An aspartate in a loop, with a lysine just beyond it on the next strand, marks this site on a lipoyl-binding domain-containing protein from Bacteroidota. The binder is a 122-residue nanobody. However believable they seem, all structures and binding effects here are computed, not measured.

Target sequence: MKQFENLEILNINTSLYKTRLGKKFRNRQPYKPADPRMVLSFIPGTILDILVQPGQAVSRGDDLMILDAMKMQNQLKCKMDGKVKRIPVKKGDKVSKGTLLLEME

Starting nanobody: QVQLQESGGGLVQPGGSLRLSCAASGFTVGDYLMSWVRQAPGEGREWVSAIMKGKPTAYYADSVKGRFTIARDNVKNTLYLLMDSLKSDDTAVYYCARRIDGRYVGDRGYIWGQGTQVTVSS

Predicted complex (target, then binder):
């Protein structure tokens, strides 16, 4: 398996993962609705850097964190304009898939 | 070349007011989320306020809400921070900041000016 170092390859993996979850989502988790303000890790990894602070304003497309996952540095990007509510992780933390990394207000 | 230059700091008594300016060159301030950040002696940098790109929407840290006002002048290409009811806890070097385009993370992904000192003392 090749190491992926650019955004295009990451988008392909993210898109495939998202598509598979979307097809099966209705059957797997009927009691826990997704909260769009909760930013979760897609895969296991290590927090390399946190680029924002609690209370800080961000815009769609801003980098929030750098995650080392699958020997790739992954940019966690903001998907909405708004304000960061809290960041329950810190630099150096090892996180699993589905870990809450950041909550938007 | 992209540059930010802060000015307007100084010594003021508690309850006083100051207006900080940030002159930008090499880019248009309205095209970016622009921020004010401050650093007190011996502390890390604390986010203070931001104004959203392309719209007048502004955000403030709880510690300054109601006392500080961020503003943008697109004609002068300048960002302002109007500071009222200043307290000793507001003593810091104040920086304006713009996000670096792309994947550069050296300065936490921002371009900073040189800063301007604000000192609030009785």

Numbering is sequential along each chain and follows no antibody scheme. That aspartate is target Asp81, which forms a salt bridge with binder Lys55 in the starting model. Nearby, binder Tyr59 lies against target Ala57, Gly82 and Lys83. Each step makes a substitution in the best design so far, called the reference.

## Step 1: M52E

Q: My budget covers only variants expected to bind better. Does M52E qualify?

A: It doesn't; predicted binding goes down. Binder Met52, in CDR2, rests against target Ser59 and Asp81, whereas the glutamate variant cannot be placed reliably. A charged group is probably a poor substitute for methionine's nonpolar packing.

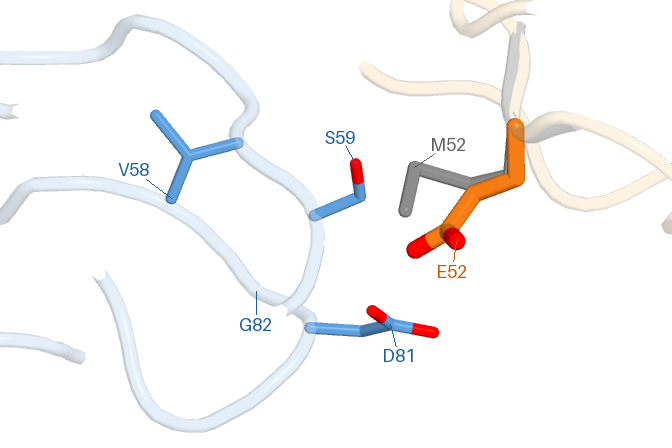
M52E laid onto the reference pose, with the old side chain gray, the new one orange, and target Val58, Ser59, Asp81 and Gly82 blue. Each close-up shows one of several predicted models, with close polar atoms joined by dashes; the text goes by what most predictions agree on, which may be fewer bonds.

## Step 2: V105A

Q: Should we consider V105A a downgrade from the reference?

A: No, a predicted upgrade, and it becomes the reference. In CDR3, Val105 has no lasting contact, while alanine touches target Asp49. Binder Trp47 now hydrogen-bonds to target Gln53 through its side chain instead of its backbone, and leaves target Gly55 and Ala57. The smaller residue may let the loop settle closer.

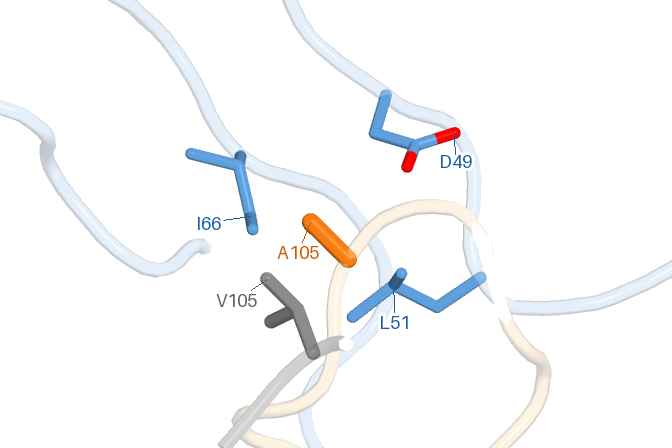
V105A beside target Asp49, Leu51 and Ile66.

## Step 3: G106A

Q: Is G106A tolerated without loss of affinity?

A: No, computed affinity falls. Gly106 in CDR3 has no stable target partner, yet adding a methyl group leaves the binding pose uncertain. The loop may need a backbone shape that glycine adopts more easily.

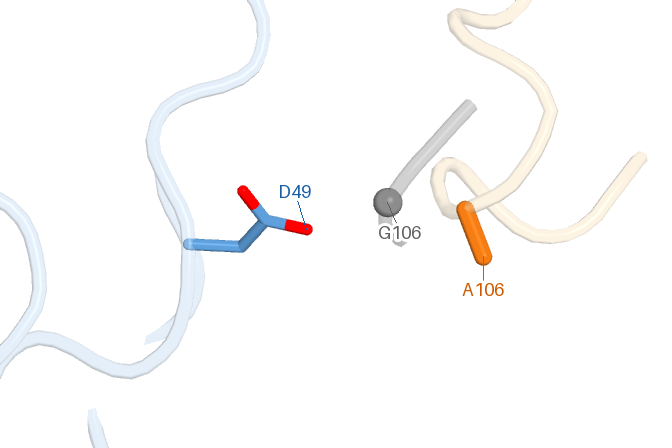
G106A laid onto the reference pose, near target Asp49.

## Step 4: M52R

Q: If I can pay only for improvements, does M52R make the cut?

A: It doesn't; predicted binding drops sharply. Binder Met52's packing against target Ser59 and Asp81 gives way to no dependable pose. Arginine might look like a partner for Asp81, but either charge fares poorly here, suggesting that nonpolar fit matters more.

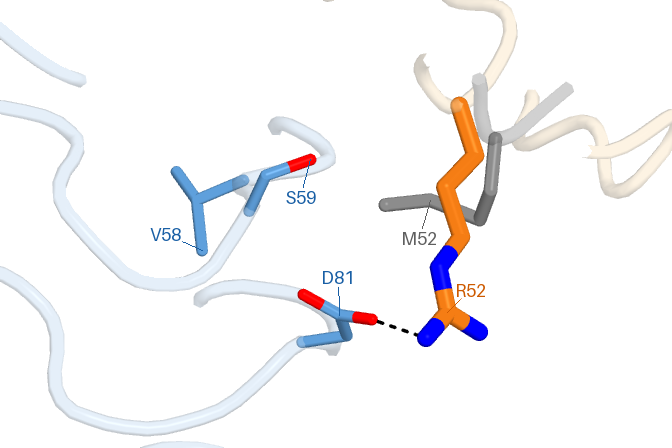
M52R beside target Val58, Ser59 and Asp81.

## Step 5: A50D

Q: Would A50D count as a downgrade?

A: Yes, a predicted downgrade. Ala50 in CDR2 only grazes target Ala57, and with aspartate no convincing complex emerges. Burying a charge beside that methyl group would probably cost hydration without supplying a partner.

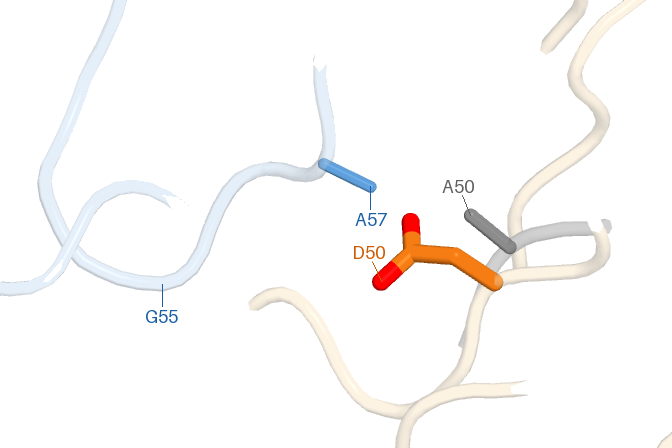
A50D beside target Ala57.

## Step 6: R103G

Q: Can the binder take R103G without losing affinity?

A: Yes, and predicted affinity even improves greatly, so R103G joins V105A in the reference. Arg103 in CDR3 merely brushes target Asp63, Ile66 and Gln75, whereas glycine makes a backbone-to-backbone hydrogen bond with Asp63. Removing the side chain plausibly lets the loop reach that strand.

The pose shifts too. Binder Arg99 trades a hydrogen bond to the target Asp63 backbone for a salt bridge with target Asp62, while binder Trp47 and Tyr104 meet target Gly55 and Leu51, respectively.

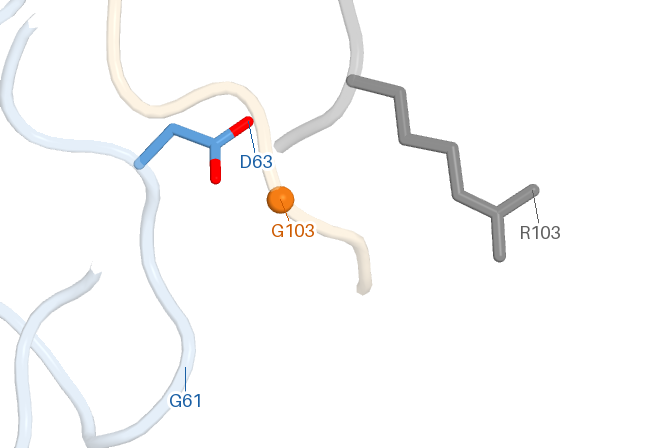
R103G near target Gly61 and Asp63, with the old binder laid onto the new pose.

## Step 7: M52R

Q: On this new reference, does M52R qualify for a budget reserved for gains?

A: No, modelled binding again falls steeply. Binder Met52 now leans on target Asp81, and arginine still leaves the complex unresolved. The changed CDR3 apparently does not relax the preference for methionine.

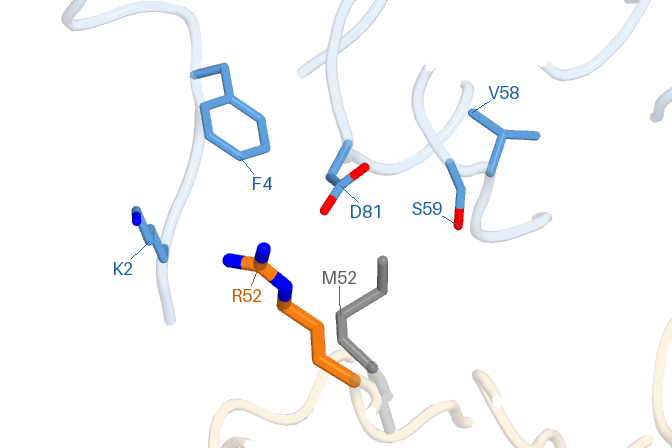
M52R laid onto the reference pose, near target Lys2, Phe4, Val58, Ser59 and Asp81.

## Step 8: D101T

Q: Is D101T a downgrade from the reference?

A: Yes, a large one in the prediction. Neither residue holds a target contact at this CDR3 position, yet the pose moves. Binder Trp47 swaps its side-chain contacts with target Gln53 for a backbone hydrogen bond, and binder Tyr59 leaves target Gly82. Binder Leu33 and Arg45 gain contacts with target Ser59 and Gln53, respectively. No direct contact explains the loss; Asp101 may help shape its loop.

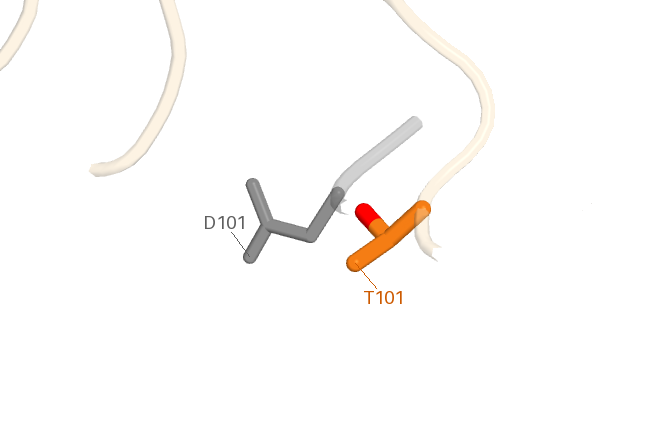
D101T with the old binder laid onto the new pose and no target residue close enough to draw.

## Step 9: R99K

Q: Does affinity hold up under R99K?

A: No, it is predicted to decline. Lysine keeps this CDR3 position's salt bridge with target Asp62, and binder Gly106 gains a backbone hydrogen bond with target Leu51, so the contacts do not explain the decline. Arginine's broad, flat charged group may simply fit better.

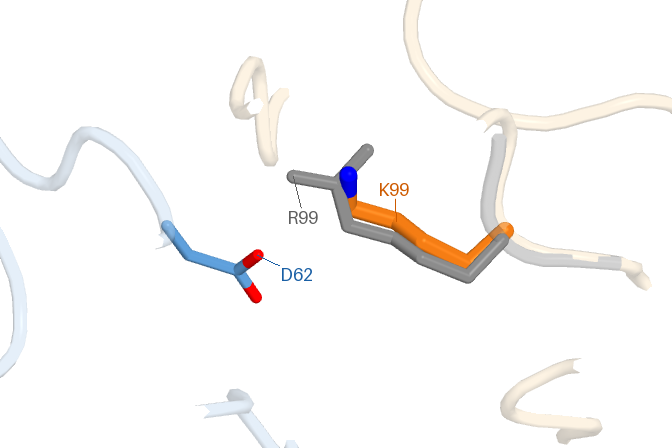
R99K beside target Asp62.

## Step 10: A105L

Q: I can fund only variants predicted to bind more tightly. Is A105L one?

A: It isn't; computed binding is far weaker. Binder Ala105 now sits against target Asp62 and hydrogen-bonds through its backbone to target Gln56. Leucine keeps neither contact, the pose shifts, and binder Gly103 loses its bond to target Asp63. New contacts, including a salt bridge from binder Arg108 to target Asp49, do not compensate. Like valine, leucine seems too bulky.

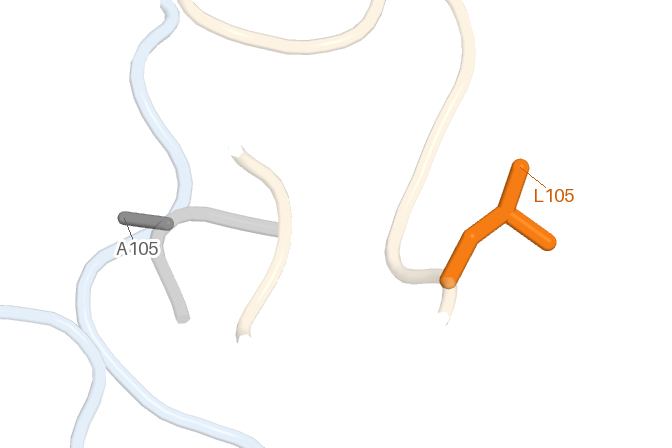
A105L with the old binder laid onto the new pose and no target residue within drawing range.

## Step 11: R99Y

Q: Should R99Y be regarded as a downgrade?

A: Yes, a severe predicted downgrade. Binder Arg99 pairs with target Asp62, but neutral tyrosine cannot form that salt bridge, and the variant has no trustworthy pose. Together with lysine's result, this suggests that both charge and shape matter.

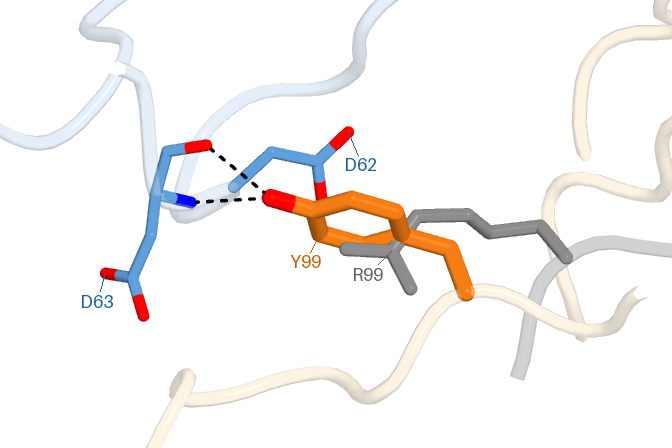
R99Y beside target Asp62 and Asp63.

## Step 12: Y104N

Q: Is Y104N tolerated with no cost in affinity?

A: Yes, and modelled affinity even rises, so the reference now carries V105A, R103G and Y104N. Asparagine retains tyrosine's contact with target Leu51, while its CDR3 neighbour Ala105 gains a main-chain hydrogen bond with the target Asp63 backbone. Asparagine readily adopts turn conformations, which may help align the loop with the strand.

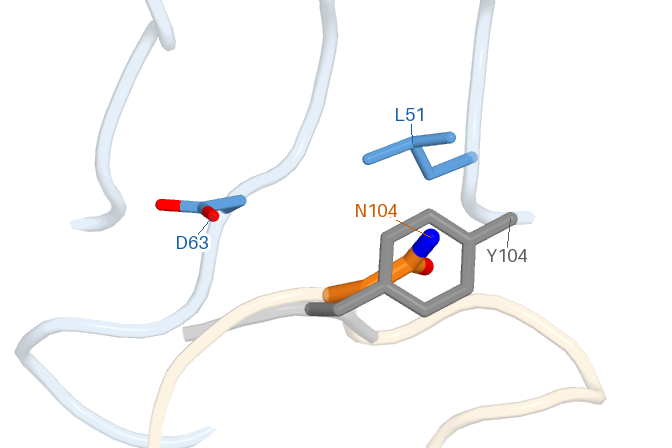
Y104N beside target Leu51 and Asp63.

## Step 13: G103A

Q: With money only for improvements, should I order G103A?

A: No, expected binding goes down. Alanine loses binder Gly103's backbone bond with target Asp63, and binder Ala105 loses its own, although binder Gly106 gains one with target Leu51. Since arginine also trails glycine, even a small side chain may obstruct this pairing.

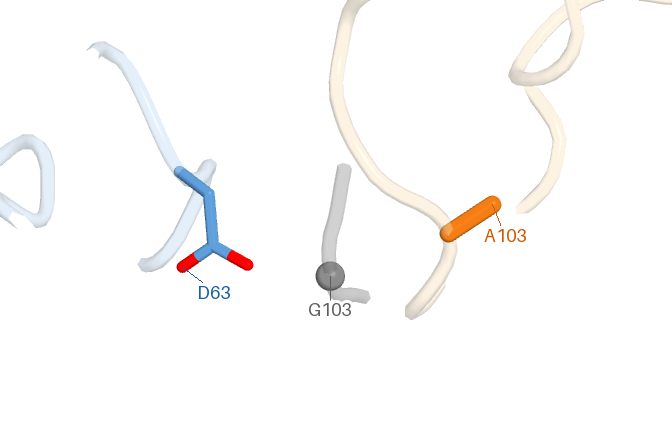
G103A beside target Asp63.

## Step 14: N104V

Q: Does N104V amount to a downgrade?

A: Yes, and a large one is predicted. Valine loses binder Asn104's contact with target Leu51, and binder Ala105 lets go of target Gln56, Asp62 and Asp63, though binder Leu33 picks up target Val58. Unlike asparagine and tyrosine, valine branches next to the backbone, which may distort the loop.

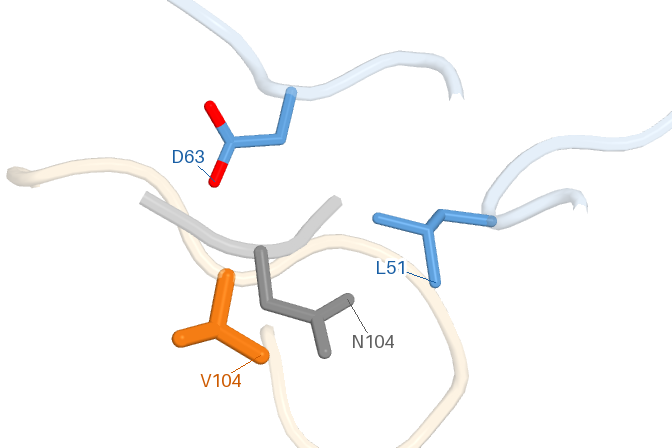
N104V beside target Leu51 and Asp63.

## Step 15: M52H

Q: Can M52H be made without sacrificing affinity?

A: No, predicted affinity falls a long way. Binder Met52 nestles against target Asp81, while the histidine variant finds no credible placement. Like glutamate and arginine, this polar ring seems unable to replace a flexible, nonpolar chain.

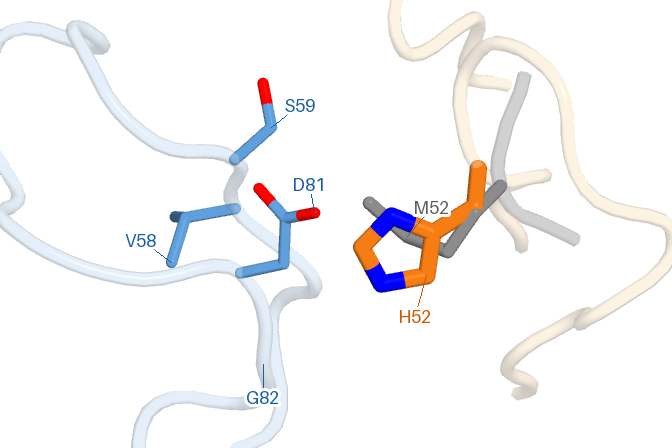
M52H beside target Val58, Ser59, Asp81 and Gly82.

## Step 16: Y59I

Q: Does Y59I earn a place in a budget limited to improvements?

A: It doesn't; computed binding drops heavily. Tyr59 in CDR2 spans target Ala57, Gly82 and Lys83, and with isoleucine the pose becomes doubtful. A broad aromatic ring probably covers this patch better than a short, branched chain.

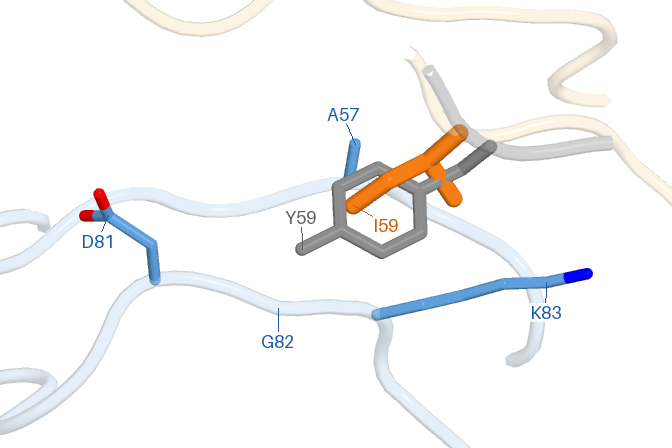
Y59I beside target Ala57, Asp81, Gly82 and Lys83.

## Step 17: D107I

Q: Should we call D107I a downgrade?

A: No, essentially a lateral move in predicted binding, and the reference stays. Neither residue steadily engages the target from this CDR3 position. The binder's own Asp62 gains a salt bridge with target Lys83, without evident benefit.

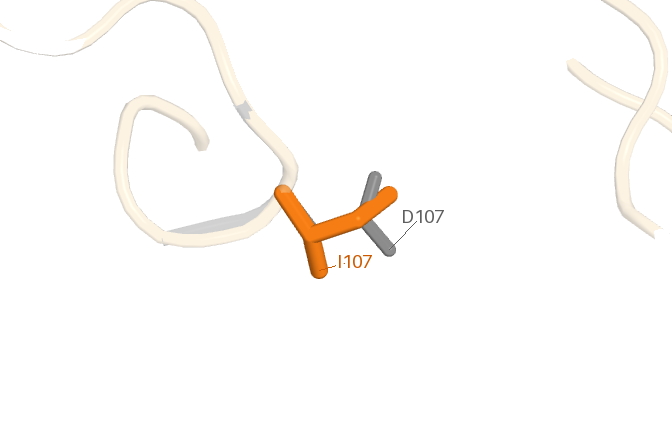
D107I, with no target residue near enough to show.

## What the predictions favor

The best design carries R103G, Y104N and V105A. It is predicted to bind far better than the start, with moderate confidence in its modelled interface.

Final nanobody: QVQLQESGGGLVQPGGSLRLSCAASGFTVGDYLMSWVRQAPGEGREWVSAIMKGKPTAYYADSVKGRFTIARDNVKNTLYLLMDSLKSDDTAVYYCARRIDGGNAGDRGYIWGQGTQVTVSS

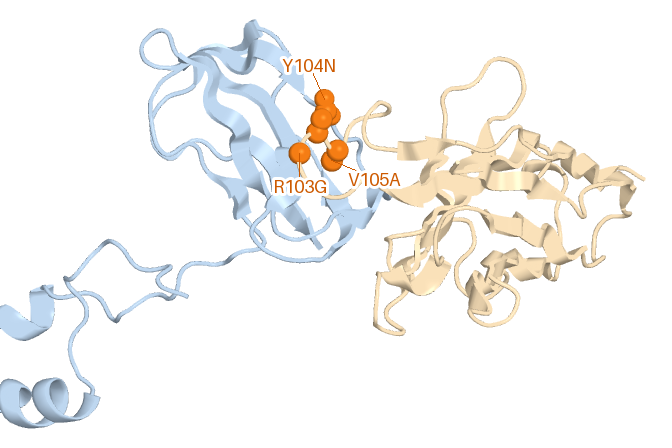
The final complex, with the target pale blue, the binder pale orange and the side chains that differ from the start as orange spheres.

The predictions favor a compact CDR3 stretch whose backbone pairs with target Asp63: glycine at binder position 103, asparagine at 104 against target Leu51, and alanine at 105 against target Asp62. Keeping glycine at 106 is also favored.

Around that stretch, they favor arginine at binder position 99 for target Asp62, flexible nonpolar methionine at 52 against target Asp81, and aromatic tyrosine at 59 across target Ala57, Gly82 and Lys83. Binder Trp47, Lys55 and Tyr110 engage target Gln53, Asp81 and Gln56, respectively, though no step tests them.

On the binder, the predictions argue against charged or polar replacements at 52, aspartate at 50, any side chain at 103, branching near the backbone at 104 and extra bulk at 105. They also counsel care with Asp101 and Gly106, which appear to matter even without a steady hold on the target.